# Refining a minibinder against a putative addiction module antidote protein

The binder covered a largely helical surface of a putative addiction module antidote protein from Pseudomonadota, where exposed aromatic and aliphatic side chains lay among charged ones. All structures and effects on binding described here were predicted from modelled interfaces, and none was measured.

Target sequence: MKKEKFSRLDPAEFLETEEEMRLYLQITLEENGIKSFQRALGTVARARGMNELAEKTGLGRQNLYKALTEEANPKIETISKVVEALGMKLTVSA

Starting binder: MSEKEKRREKVGRFLERIGGKMLKRIKEEMKEGEEEEEPEEEENPEEREYYDDNEKDNKDLMEMAVKYLTKHDPEGSKVLVEEIKEVLKFFQ

The binder's first helix lay along target Phe14, Leu23 and Ile27, its second crossed target Pro11, Tyr24 and Arg39, and its third met target Phe6. Each mutant was built on the running best and compared with it. Substitutions always refer to the binder.

## Around target Arg39 and Phe14

The mutant E36F, N54E, D57S underperformed badly in silico. Binder Asn54 had hydrogen-bonded to target Arg46, and binder Asp57 had engaged target Arg39 and Thr43, while position 36 sat in a loop without lasting contact. The mutant could not be placed reliably, so the cause remained unclear.

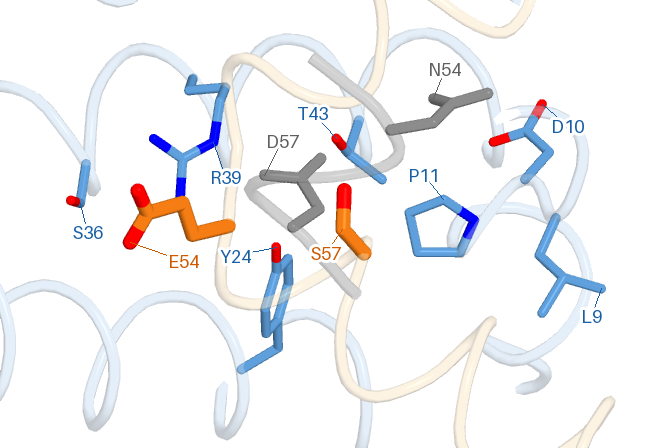
N54E and D57S overlaid on the earlier pose near target Pro11, Arg39 and Thr43, with old side chains gray, new ones orange and target residues blue. Here and below, any dashes link polar atoms that lie close in one sampled model; a bond that most other predictions lack is treated as absent in the text.

With K21R, N58S and D60E, predicted affinity was essentially unchanged. Binder Arg21 kept the lysine's salt bridge to target Glu16 and also reached Glu20 and the Phe14 backbone. Binder Glu60 still paired with target Arg39 but approached the like-charged Glu70, and binder Ser58 lost the hydrogen bond to the target's Phe6 backbone. Gains and losses may have cancelled.

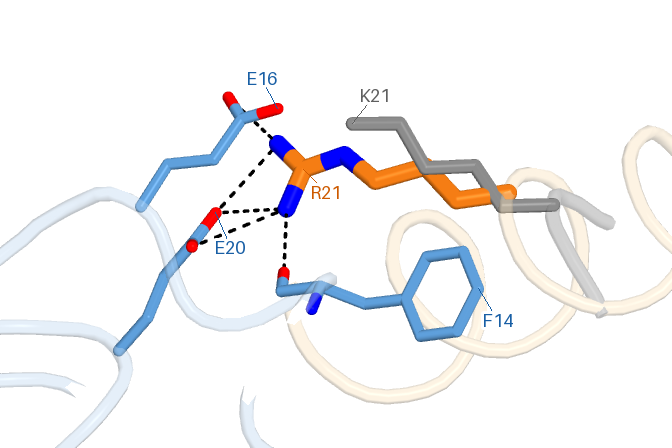
K21R beside target Phe14, Glu16 and Glu20.

I18M, R25K and M30P together also left predicted affinity about level. In the first helix, binder Met18 touched target Phe14 as isoleucine had, and binder Pro30 only grazed target Arg8. Binder Lys25 gave up the arginine's salt bridge to target Glu13 and lay against Leu9 and Phe14, suggesting that this bridge was dispensable.

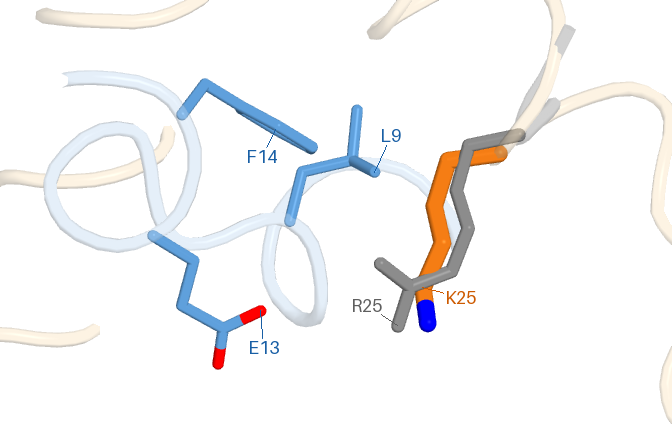
R25K with target Leu9, Glu13 and Phe14.

Predicted affinity decreased with I26V, D53Y and N58K. The shorter binder Val26 no longer reached target Phe6 and Leu9, and binder Lys58 lost the asparagine's hydrogen bonds to their backbone. Binder Tyr53 bonded to the backbone of target Arg39 and Leu68, but the pose shifted, and the weakened hold near target Leu9 may have mattered more.

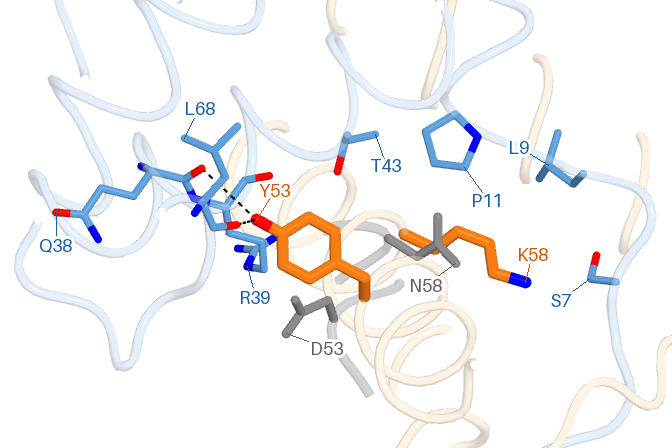
D53Y and N58K among target Leu9, Pro11, Arg39 and Leu68.

## The nonpolar patches and their charged borders

Combining F14L, E46D and K56M sharply decreased predicted affinity, and no dependable complex emerged. Binder Phe14 had nestled among target Leu15, Glu20, Leu23, Tyr24 and Ile27, a site leucine might fill less well. Methionine could not reproduce binder Lys56's salt bridges to target Glu70 and Glu71, and binder Glu46, which had bonded to target Gln62, was shortened.

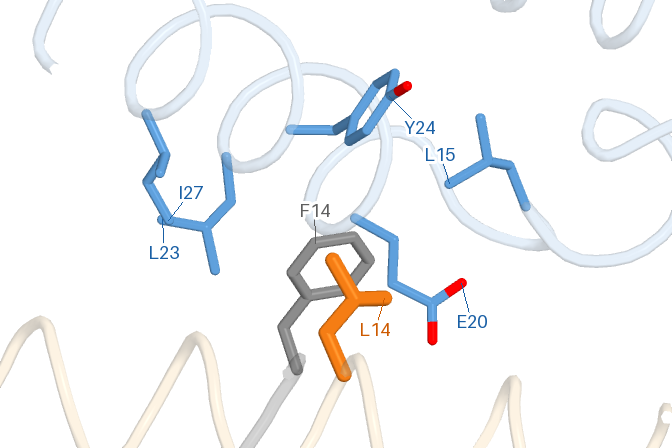
F14L with target Leu15, Leu23, Tyr24 and Ile27.

The mutant M22F, D57N, L61F underperformed in silico. Binder Phe22 added target Leu9 to its contact with Phe14, and binder Phe61 stayed against target Tyr24. Binder Asn57 hydrogen-bonded to target Arg39 and Thr43 but had no charge for a salt bridge. These modest changes did not clearly explain the decrease.

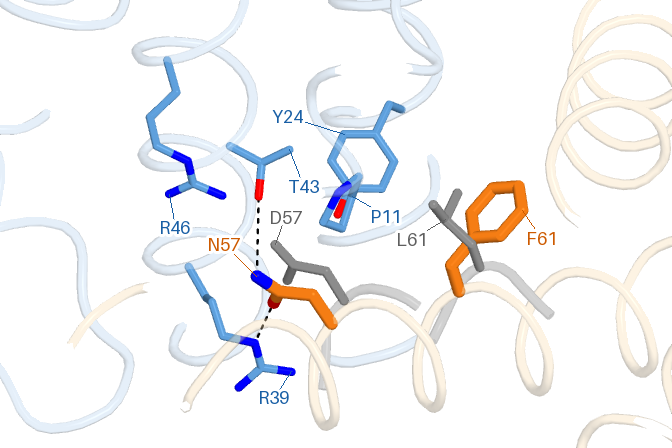
D57N and L61F near target Pro11, Tyr24, Arg39 and Thr43.

Little changed in predicted affinity with G33H, V87N and F91L. Binder Leu91 still covered target Phe6, whereas binder Asn87 scarcely reached it, and His33 in the binder's loop met target Lys5. The third helix appeared to tolerate a lighter hold on this ring.

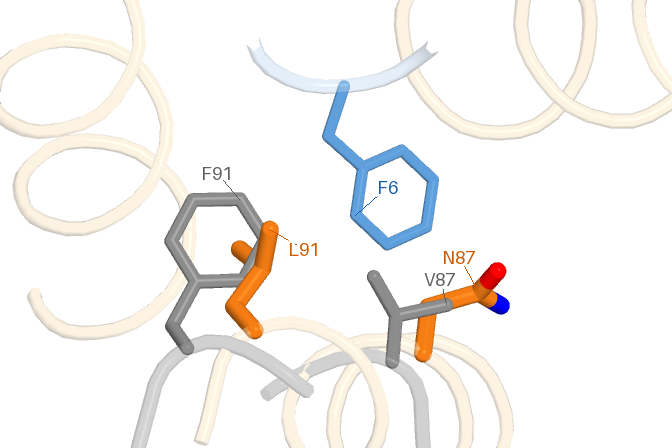
F91L and V87N around target Phe6.

V11D, F14R and E37N decreased predicted affinity. Binder Asp11 left target Ile27 for Leu23, and binder Arg14 touched Glu19 and Leu23, abandoning most of the phenylalanine's site. Salt bridges to target Glu19 and Glu30 vanished too, while binder position 37 stayed out of contact. Charged side chains probably suited this greasy patch poorly.

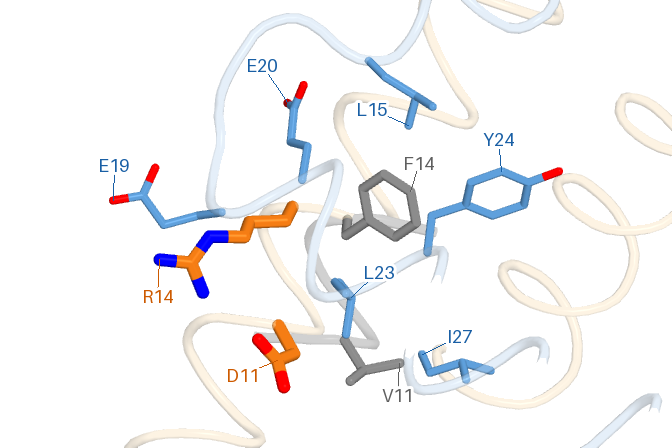
F14R and V11D near target Glu19, Leu23, Tyr24 and Ile27.

The mutant E41N, E46Q, V87I matched the running best in silico. Binder Ile87 took over the valine's contact with target Phe6. Binder Gln46 lost the hydrogen bond to target Gln62, and binder Asn41 lost a faint touch on target Arg8, both apparently peripheral interactions.

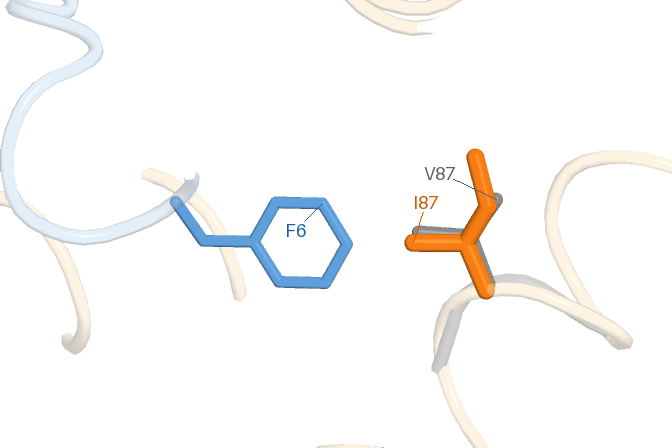
V87I against target Phe6.

A large decrease in predicted affinity followed L15V, D57V and D60M. Binder Val15 all but lost target Ile27. Binder Val57 and Met60 could not replace the aspartates' salt bridges to target Arg39, and the hydrogen bond to Thr43 disappeared. Stripping that arginine of its polar partners was a plausible cause.

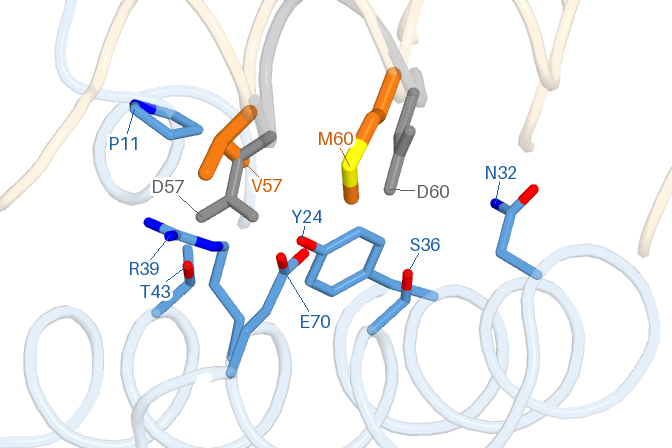
D57V and D60M near target Ser36, Arg39 and Thr43.

P39E, K56Y and F91M underperformed by a wide margin in silico, leaving the binding mode uncertain. Binder Pro39 had no listed partner on the target, and binder Phe91 had rested on target Phe6. Tyrosine removed the charge that binder Lys56 had offered target Glu70 and Glu71, a possible explanation shared with the earlier methionine.

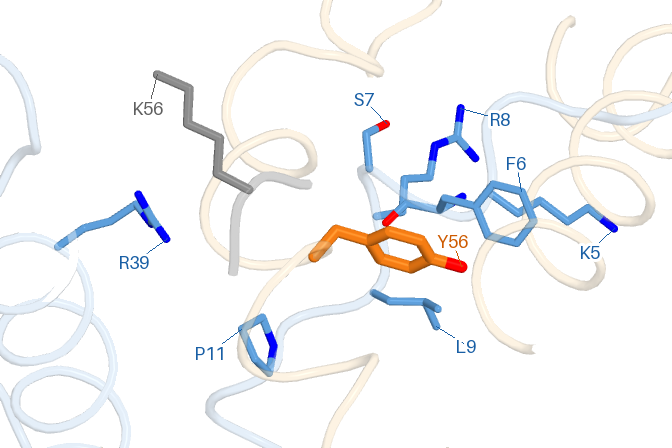
K56Y overlaid on the earlier pose, with target Phe6, Leu9, Pro11 and Arg39.

## From target Glu31 to the Phe6 edge

For L15K, K21R and N58T, predicted affinity decreased. Binder Arg21 again bridged target Glu16 and Glu20. Binder Lys15 paired with target Glu31, but binder Met64 and Lys67 lost their hold on it, so the new bridge may merely have displaced existing contacts. Binder Thr58 also forfeited the backbone hydrogen bonds to target Phe6 and Leu9.

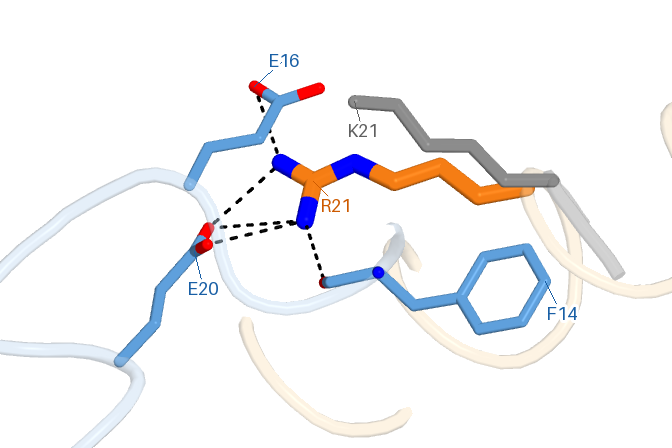
K21R alongside target Phe14, Glu16 and Glu20.

The mutant R7D, M22E, V87T fell far below the running best in predicted affinity, and its placement was unreliable. Binder Arg7 had paired with target Glu30, which aspartate would be expected to repel. Binder Glu22 put a charge where methionine had met target Phe14, and binder Thr87 added polarity by target Phe6.

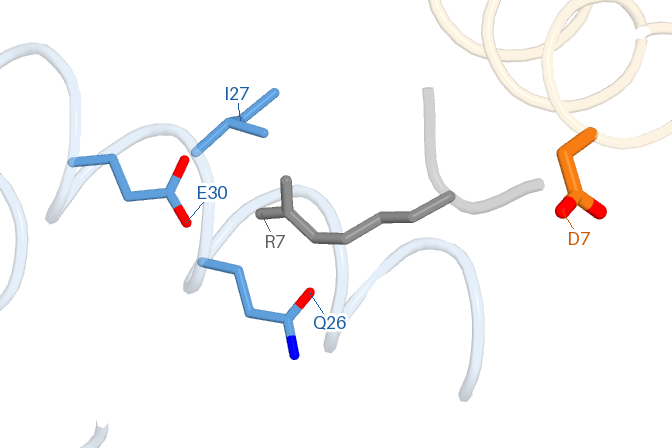
R7D overlaid on the earlier pose near target Gln26, Ile27 and Glu30.

E29D, E49I and V87P made no clear difference in silico. Binder Asp29 exchanged a salt bridge with target Lys5 for a hydrogen bond involving backbone, and binder Ile49 stayed clear of the target. Even proline at binder position 87 kept contact with target Phe6, suggesting a permissive site.

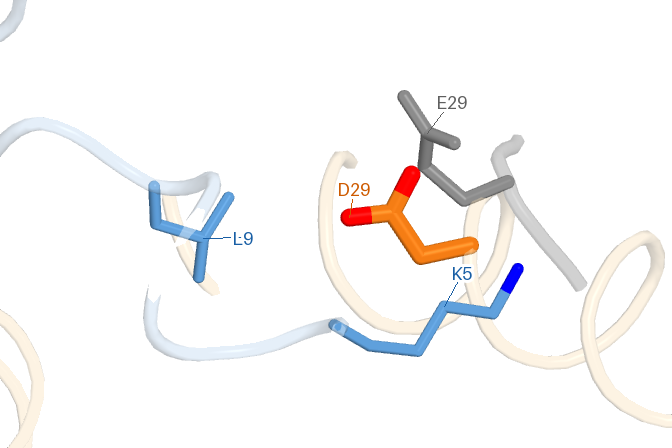
E29D near target Lys5 and Leu9.

Predicted affinity dropped steeply with F14H, M64D and V87M, and no trustworthy arrangement was found. Binder Phe14 and Met64 had both covered target Tyr24 and Ile27. A more polar ring and a carboxylate likely suited that surface badly, especially beside target Glu31. Binder Met87, replacing the valine by target Phe6, seemed a less likely cause.

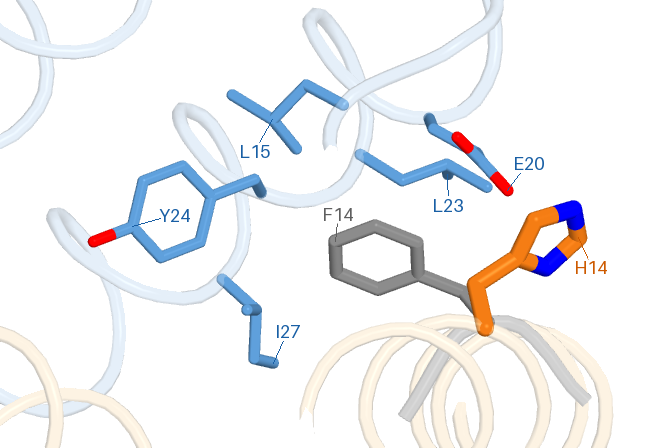
F14H among target Leu15, Leu23, Tyr24 and Ile27.

## Target Glu16, Glu71 and Pro11

The mutant K21R, E49Q, Y50L outperformed the running best in silico and replaced it. Binder Arg21 once more engaged target Glu16, Glu20 and the Phe14 backbone. Binder Gln49 brushed target Thr69 and Glu71, having shed a negative charge near that acidic loop, while binder Leu50 gave up the tyrosine's contact with target Tyr65 and grazed Arg46. Since K21R had also appeared in level and poorer mutants, it could not take the credit alone.

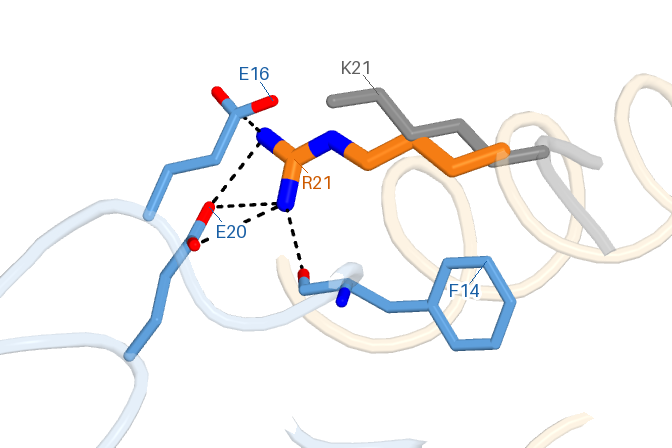
K21R next to target Phe14, Glu16 and Glu20.

Adding I18V, R25K and D57S increased predicted affinity, and these too were kept. Binder Val18 retreated from target Phe14, and binder Lys25 stayed against target Leu9 and Phe14 without the Glu13 bridge. Binder Ser57 remained by target Pro11 and traded the Arg39 salt bridge for a hydrogen bond, losing Thr43. The contacts did not explain the gain, but serine here was evidently workable despite the first mutant's result.

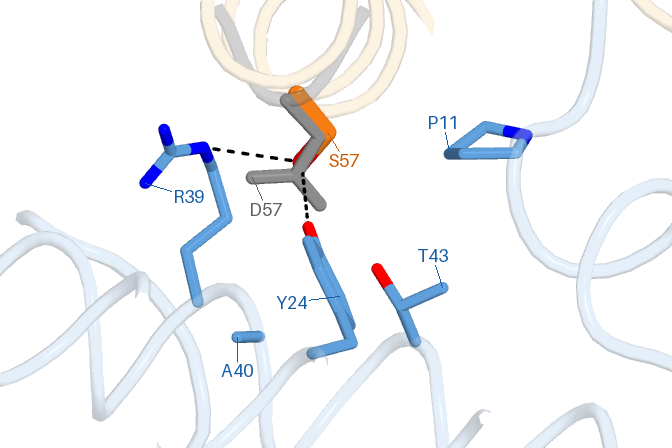
D57S with target Pro11, Arg39 and Thr43.

## What this surface favored

The overall best design carried I18V, K21R, R25K, E49Q, Y50L and D57S. It far outperformed the start in silico, with a confidently modelled interface.

Final binder: MSEKEKRREKVGRFLERVGGRMLKKIKEEMKEGEEEEEPEEEENPEERQLYDDNEKSNKDLMEMAVKYLTKHDPEGSKVLVEEIKEVLKFFQ

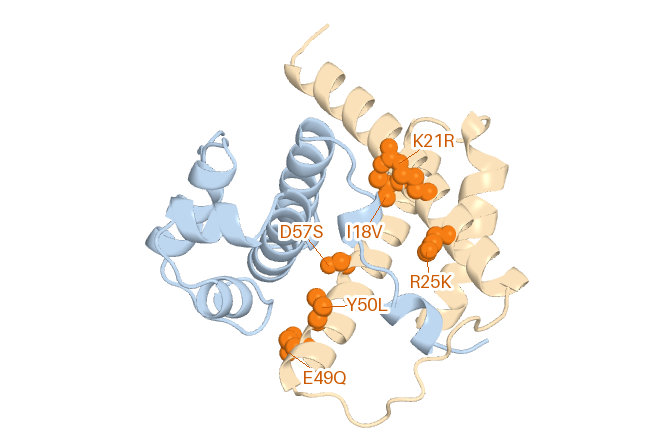
The final complex, with the target pale blue, the binder pale orange and side chains that differ from the start as orange spheres.

Because substitutions came in groups, the lessons for single positions remained inferences. The predictions favored a nonpolar core, with binder Phe14, supported by Val11, Leu15, Leu61 and Met64, over target Leu23, Tyr24 and Ile27. Every mutant replacing binder Phe14 underperformed. Binder Ile26 covered target Phe6 and Leu9, and binder Asn58 bonded to their backbone, while binder position 87 accepted varied side chains.

Around that core, they favored positive charges at binder positions 7, 21 and 56, facing target Glu30, Glu16 and Glu20, and Glu70 and Glu71, respectively. Target Arg39 was best served by an acidic residue at binder position 60 and a small hydrogen-bonding one at 57. The changes to avoid, by these predictions, were placing charges on the nonpolar core, removing or reversing the charges at binder positions 7 and 56, and surrounding target Arg39 with hydrophobic side chains.